# Substitutions in a minibinder against a Shewanella DUF1285 protein

The target, a DUF1285 domain-containing protein from Shewanella: MEKMTDSIQHTLKQFAADSALTTTTPLCSEVPLFDINALGDWTYLGTSLPAKFAKLFASILHCIDDEYFLITPVEKVRVQVEDAPLLIVDFERAQPHSLLNVSTSIGTLHHNVDIKQMKLTDDSVYLPLERGLWGKLGRACYYNFVNEFNLSDLNEQ

The starting binder, 94 residues long: EEEEEEEKEKLKEKIKKLLQKMMNSNDIKEIKRIAEKIIDLVEESGFDRKQKAKIVIEALDEVDFDELNKDDENYELVLDVILKIFMKVKKKQQ

Structure prediction before any mutation:
Amino acid sequence: MEKMTDSIQHTLKQFAADSALTTTTPLCSEVPLFDINALGDWTYLGTSLPAKFAKLFASILHCIDDEYFLITPVEKVRVQVEDAPLLIVDFERAQPHSLLNVSTSIGTLHHNVDIKQMKLTDDSVYLPLERGLWGKLGRACYYNFVNEFNLSDLNEQ
Amino acid sequence: EEEEEEEKEKLKEKIKKLLQKMMNSNDIKEIKRIAEKIIDLVEESGFDRKQKAKIVIEALDEVDFDELNKDDENYELVLDVILKIFMKVKKKQQ
């Protein structure tokens, strides 16, 4: 019993070392590991991911050539994103007043977001965030933004 | 049934205790060893892939990661370990 436990520990150490030497492997999977829907909600293997883990993983989320990855020194993992990876649910003016501080549905905070770089669609506003990411204004936030910034003057870009 | 739910709860509790031990450790080798033990427990459980994901998420959710600070020297290690746990569940789904 004890000798088998020692052998298991040795095997685990070797497995961990092999994993540390391996970068992100190419994955061919019919079911994505992580998904972010149009409301900014994360799922893991089809199971809802609590916001606190979405928040942690968002800190390493990158958009590179319109593809999304979680990137650590040793891992690169694809994330499927339906619309925008982050849903903005609140904002306040920063200094200068052309900048905003925004918060998202999963609890991330993003400072000094430049509204001059926003993208408009017929009924949506997208703001540029870190690491190539975009935040989409949620519905209530969108109406507050329109009232604050006279969106009709900006609609034509 | 009820016996299956007892097994899920037992597994979740084992994983939770290991996670708490990991969060209290300053030893990188111990942290990695605990992560692999969690993966082995889930893999050997006999639950299907979706049940395994749910058990892992629930166990992780019961541990307080809100105290994890980006300035902590172990932040990246813990985040990397958490990500590895999620990845390894998928890798051994059969």

In the starting model, the binder's third and fourth helices covered a largely hydrophobic site that included target F34, Y44, L45, F53, L56 and F57, with charged K52 and E75 nearby. All structures and binding effects described here were predicted by computer, and none was measured at the bench.

Each variant was compared with the parent sequence, meaning the best design up to that point. Substitutions always refer to the binder, and the residues they touched belong to the target.

## 1. L60R and I82L

Binder L60, in the third helix, rested on target F53, and I82, in the fourth, on F57. The variant scored below the parent sequence and gave no reliable pose. A charge in place of a hydrophobic contact was the likelier cause, though I82L was not tested alone.

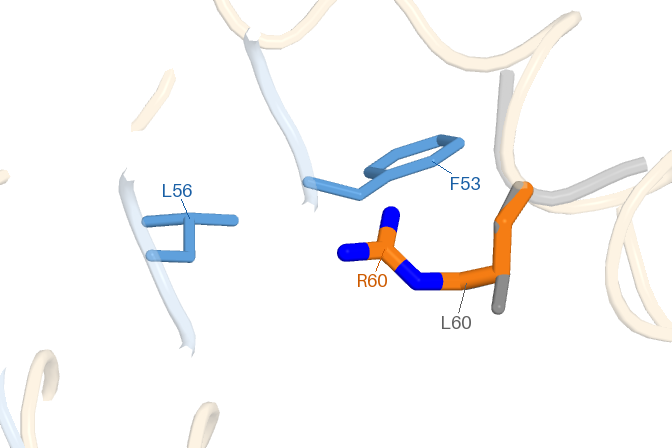
L60R near target F53 and L56, with the old side chain in gray, the new in orange and target residues in blue. Here and below, any dashes link polar atoms that lie close in one sampled model; a bond that most other predictions lack is treated as absent in the text.

## 2. F86H and K90G

In the fourth helix, F86 lay against target F34, Y44, L49 and F57. K90 touched L33 and L45 and hydrogen-bonded to the V31 backbone. This pair scored below the parent and could not be placed confidently. Histidine is more polar than phenylalanine, and glycine removes the side chain and loosens helices, so either could have been responsible.

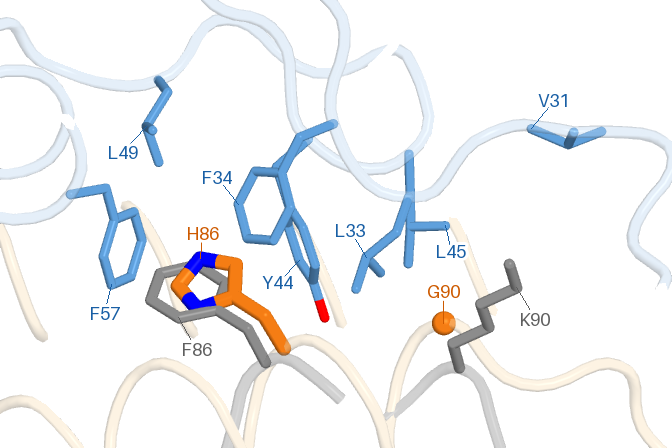
F86H and K90G, overlaid on the parent's pose, with target V31, L33, F34, Y44, L45 and L49.

## 3. F65W and F86H

Loop residue F65 touched target F53, while F86 occupied its hydrophobic patch. The result fell below the parent, again without a dependable pose. Suspicion grew around histidine at 86, although the bulkier tryptophan may have contributed.

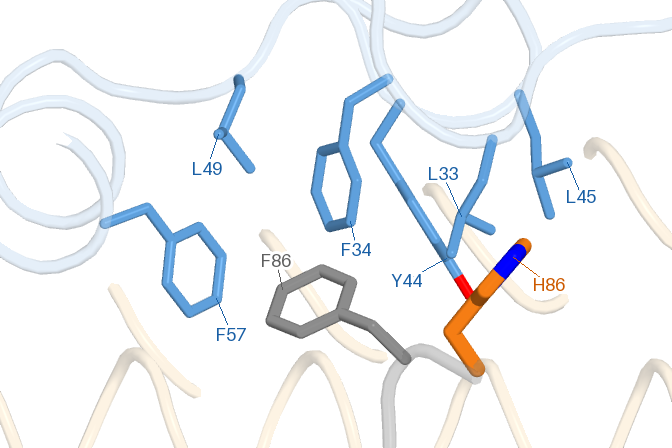
F86H, overlaid on the parent's pose, among target F34, Y44, L49 and F57.

## 4. K54R and F65A

K54, in the third helix, only grazed target T47, and F65 leaned on F53. The variant scored level with the parent, which was kept. R54 found no lasting partner and binder A53 lost target L45, but A65 still reached F53, suggesting that the ring at 65 was dispensable.

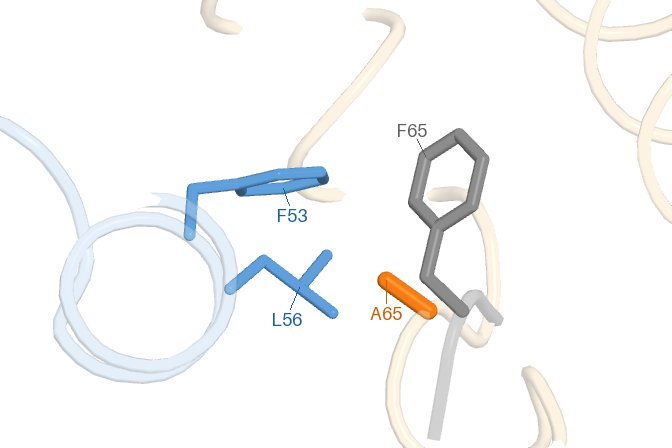
F65A beside target F53 and L56.

## 5. L60F and L79Y

L60 met target F53, and L79, in the fourth helix, met L56, F57 and I60. The pair scored about the same as the parent and was not adopted. F60 held on to F53. Y79 kept L56 and I60 and hydrogen-bonded to S59, but lost F57. Binder D80 also lost its bond to T72, and L83 its contact with L70, so gains and losses may have cancelled.

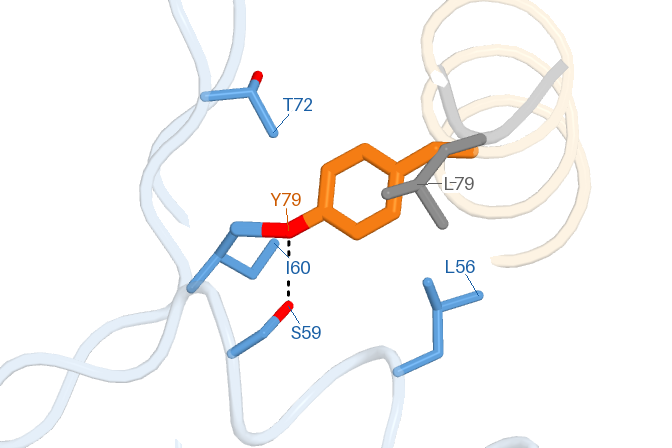
L79Y with target L56, S59, I60 and T72, the parent overlaid on the new pose.

## 6. L83Q and K88W

Both positions lay in the fourth helix: L83 nestled among target F34, F57, L70 and V77, while K88 merely brushed S19. The variant scored below the parent, and its placement was uncertain. Burying a polar amide among hydrophobic groups probably cost the most, but the tryptophan could not be cleared.

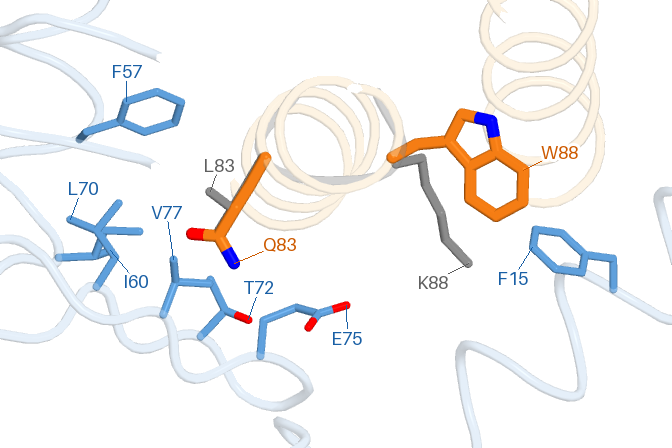
L83Q and K88W, overlaid on the parent's pose, with target F15, F57, L70 and V77.

## 7. E36M and K50H

E36, in the second helix, had no regular target partner, and K50, in the third, scarcely reached T47. These substitutions tied with the parent, which stayed. M36 remained unengaged, while H50 hydrogen-bonded to the L45 backbone. Such a peripheral bond may gain little over bonding to water.

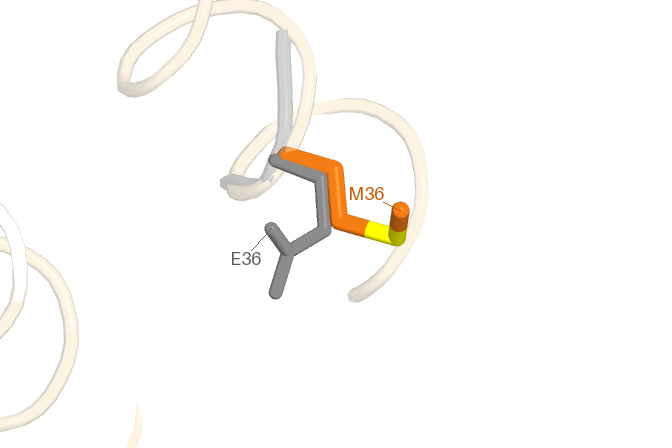
E36M, the parent overlaid on the new pose, with no target residue near enough to show.

## 8. M87K and K92R

Late in the fourth helix, M87 lay against target E75 and V77, and K92 made no consistent contact. This variant scored above the parent and replaced it.

K87 formed a salt bridge with E75 while still touching V77, whereas R92 stayed free. Lysine plausibly explained the gain, since its hydrocarbon stem can pack like methionine while its tip pairs with an acid. Nearby, binder F86 gained target L33 and K90 bonded to the P32 backbone, while L83 lost L70 and V77.

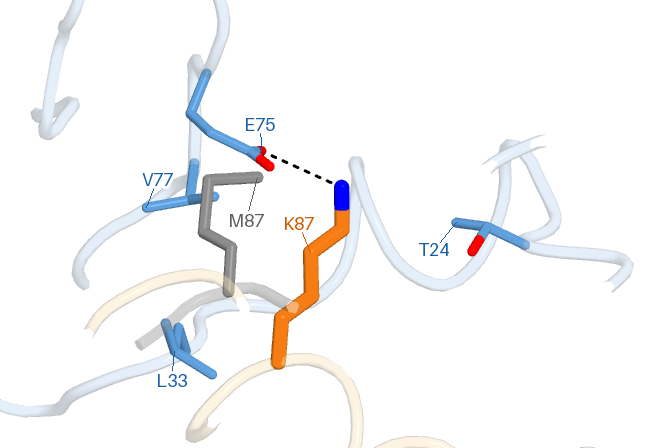
M87K with target T24, L33, E75 and V77.

## 9. E36L and L60D

E36 now skimmed target F15, and L60 still sat on F53. The pair scored far below the parent, with no credible pose. Variants with either charge at 60 had now fared poorly, suggesting that F53 needed a nonpolar partner, though neither substitution was made alone.

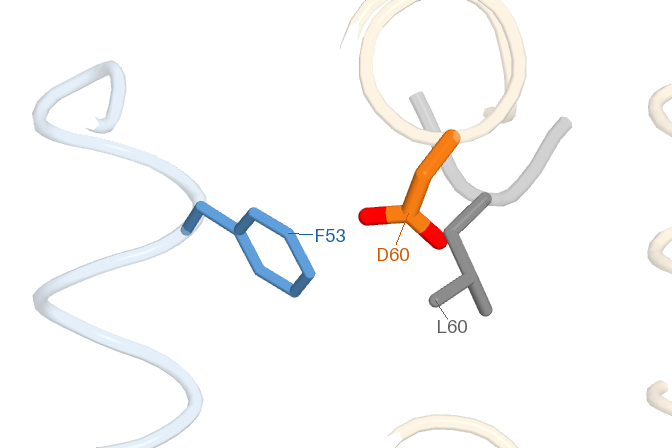
L60D beside target F53.

## 10. L60W and K91W

L60 touched target F53, and K91, near the binder's C terminus, touched C28. The score dropped far below the parent's. W60 kept F53 and made a backbone hydrogen bond with K52, but W91 lost C28. The binder shifted, gaining some contacts while its I28 left target I8, K84 left F15 and F86 left L33. Tryptophan may have been too large where phenylalanine was tolerated, or the change at 91 may have done the harm.

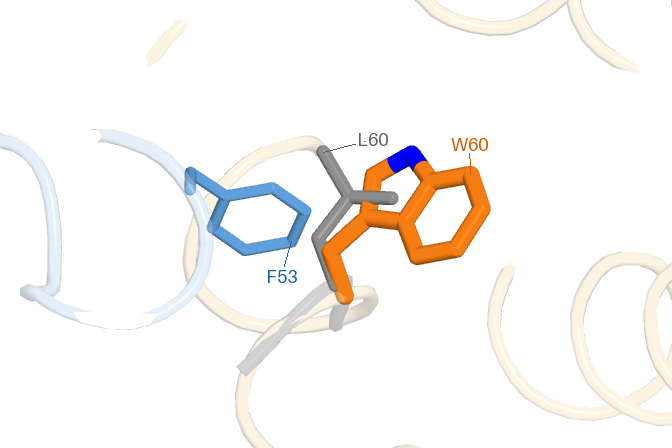
L60W beside target F53.

## 11. Y75K and I82P

In the fourth helix, Y75 rested on target L56, and I82 by now had only a faint contact with F57. The variant scored above the parent, and both substitutions were carried forward.

K75 just reached S7 and T11, and P82 grazed F53 and F57. The pose moved: binder D61 gained target F53, while I28 lost I8 and K84 lost F15. These contacts did not explain the improvement. Proline usually disrupts helices and might have reshaped this one.

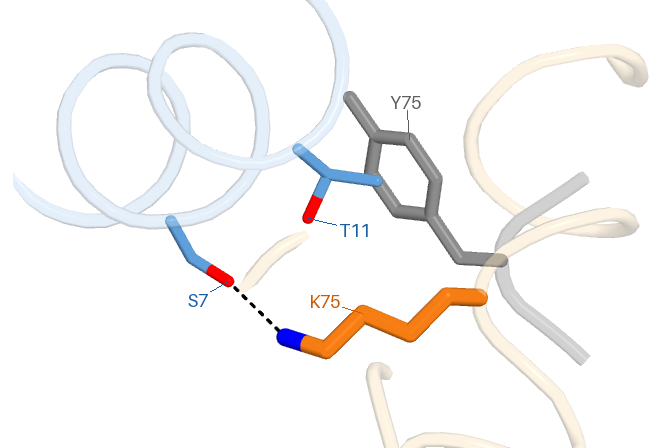
Y75K near target S7 and T11, the parent overlaid on the new pose.

## 12. D80T and K90A

D80, in the fourth helix, hydrogen-bonded to target T72. K90 bonded to the P32 backbone and lay along L33 and L45. The variant scored on a par with the parent and was set aside. T80 preserved the T72 bond and added V74, while A90 retained only L45. New contacts from binder residues 23–25 to target M4, S7 and I8 may have offset losses around binder L83 and F86.

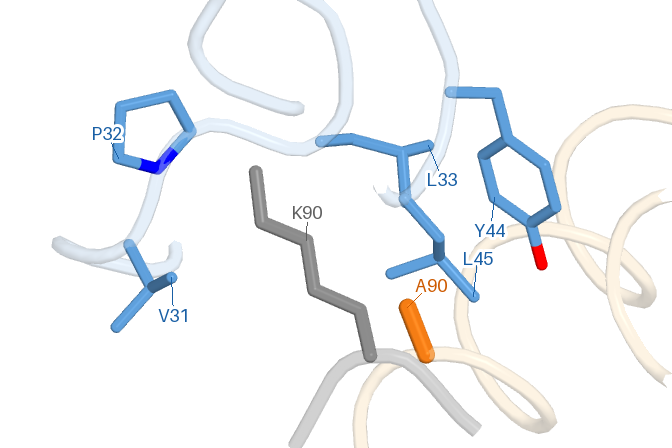
K90A with target V31, P32, L33, Y44 and L45.

## 13. K54R and V63R

K54 lightly touched target T47, as loop residue V63 did K52. Together the substitutions scored below the parent. R54 settled against T47 and R63 made a backbone hydrogen bond with K52, so the contacts did not account for the decline. K54R had been tolerated in variant 4, which pointed tentatively to V63R, perhaps through repulsion from K52.

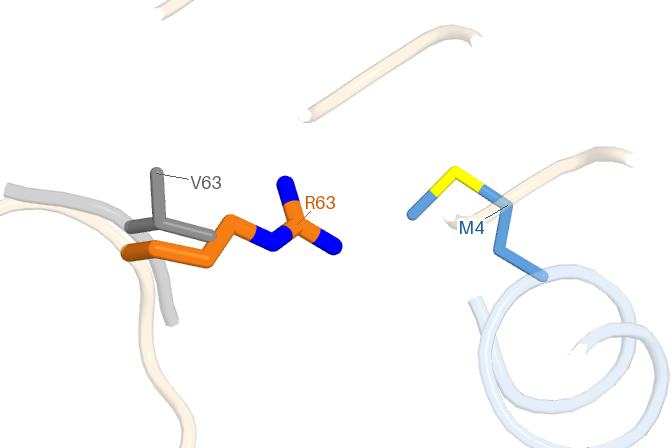
V63R near target M4, the parent overlaid on the new pose.

## 14. D66N and F86H

Loop residue D66 hydrogen-bonded to the target's T5 backbone. F86 touched L33, F34, Y44, L49 and F57, and made a backbone hydrogen bond with Y44. The variant landed far below the parent. N66 had no stable partner, and H86 left the patch, only brushing C28. The binder shifted, bringing its P82 against Y44 and breaking the salt bridge from its K87 to E75. Every variant containing F86H had scored below its parent, consistent with a patch that disfavored polar groups.

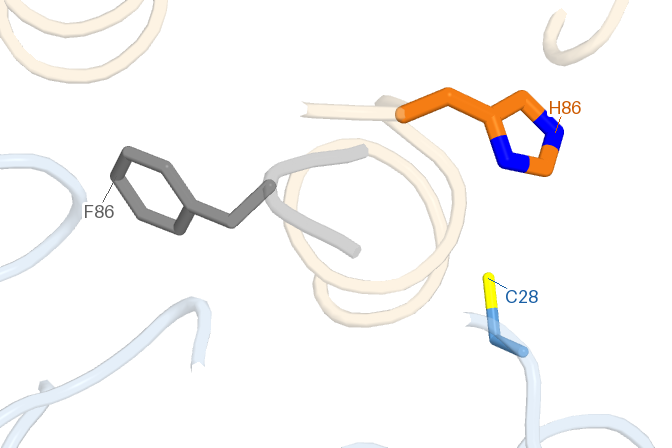
F86H near target C28, the parent overlaid on the new pose.

## 15. D66M and F86L

The same positions were changed: D66, bonded to target T5, and F86, in the hydrophobic patch. This combination scored above the parent and became the new parent sequence.

M66 made no lasting contact. L86 touched fewer residues than phenylalanine had, but kept F34, Y44 and the backbone bond. The binder's second helix gained contacts, with I31 on target L12, A35 on F15 and K32 in a salt bridge with D18, although binder I57 lost T47 and L83 lost E75. A smaller hydrophobic residue at 86 may have let the binder seat better, but D66M could have shared the credit.

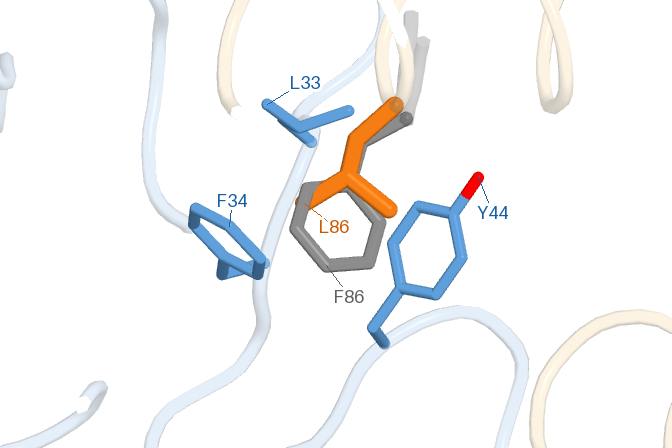
F86L with target L33, F34 and Y44, the parent overlaid on the new pose.

## 16. D80T and K84L

D80 hydrogen-bonded to target T72 and touched V74. K84, one helical turn on, lay against F15 and A16 and bonded to the A16 backbone. The variant roughly matched the parent, which was retained. T80 kept the bond and V74, but L84 only grazed E75. Binder I28 and I31 lost contacts with target L12, Q14 and F15, possibly balanced by new hydrogen bonds from binder residues 23–25 to S7 and I8.

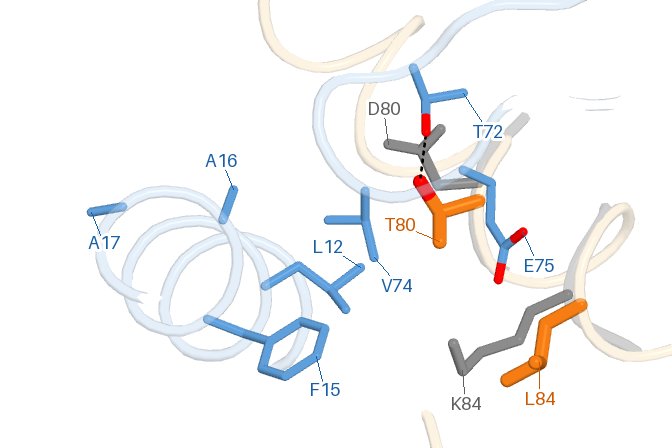
D80T and K84L with target F15, A16, T72, V74 and E75.

## What the predictions favor against this target

The best design was variant 15: EEEEEEEKEKLKEKIKKLLQKMMNSNDIKEIKRIAEKIIDLVEESGFDRKQKAKIVIEALDEVDFMELNKDDENKELVLDVPLKILKKVKKRQQ

It carried D66M, Y75K, I82P, F86L, M87K and K92R, and scored far above the starting binder, with a confidently modelled interface.

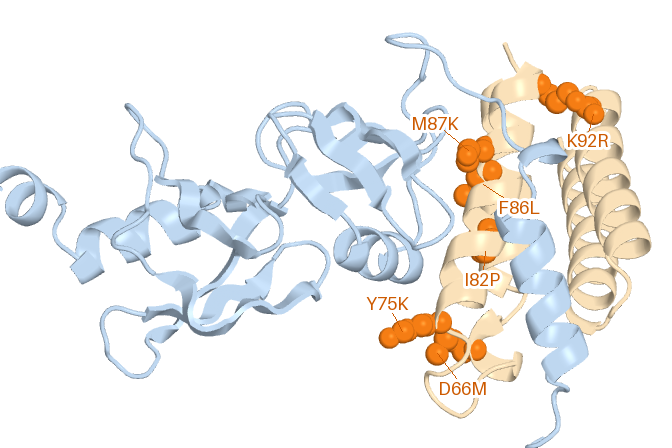
The final complex, with the target in pale blue, the binder in pale orange and the substituted side chains as orange spheres.

The predictions favored a hydrophobic center: binder I57 on target Y44, L49 and P50, L60 on F53, L79 on L56, F57 and I60, L83 on F34 and F57, and L86 on F34 and Y44. Leucine suited 60, 79, 83 and 86, and phenylalanine at 60 was tolerated together with tyrosine at 79. Binder I28, I31 and A35 added nonpolar cover for target F15, though they were never varied.

Around that center, the models favored complementary charges: binder K87 with target E75, D61 with K52, and K32 with D18. Either aspartate or threonine at 80 could hydrogen-bond to T72.

The predictions argued against charge or tryptophan at 60, arginine at 63, glutamine at 83 and histidine at 86. Because substitutions came in pairs, each warning remained an inference, best supported for charge at 60 and histidine at 86. Extra peripheral hydrogen bonds did not reliably improve predicted binding.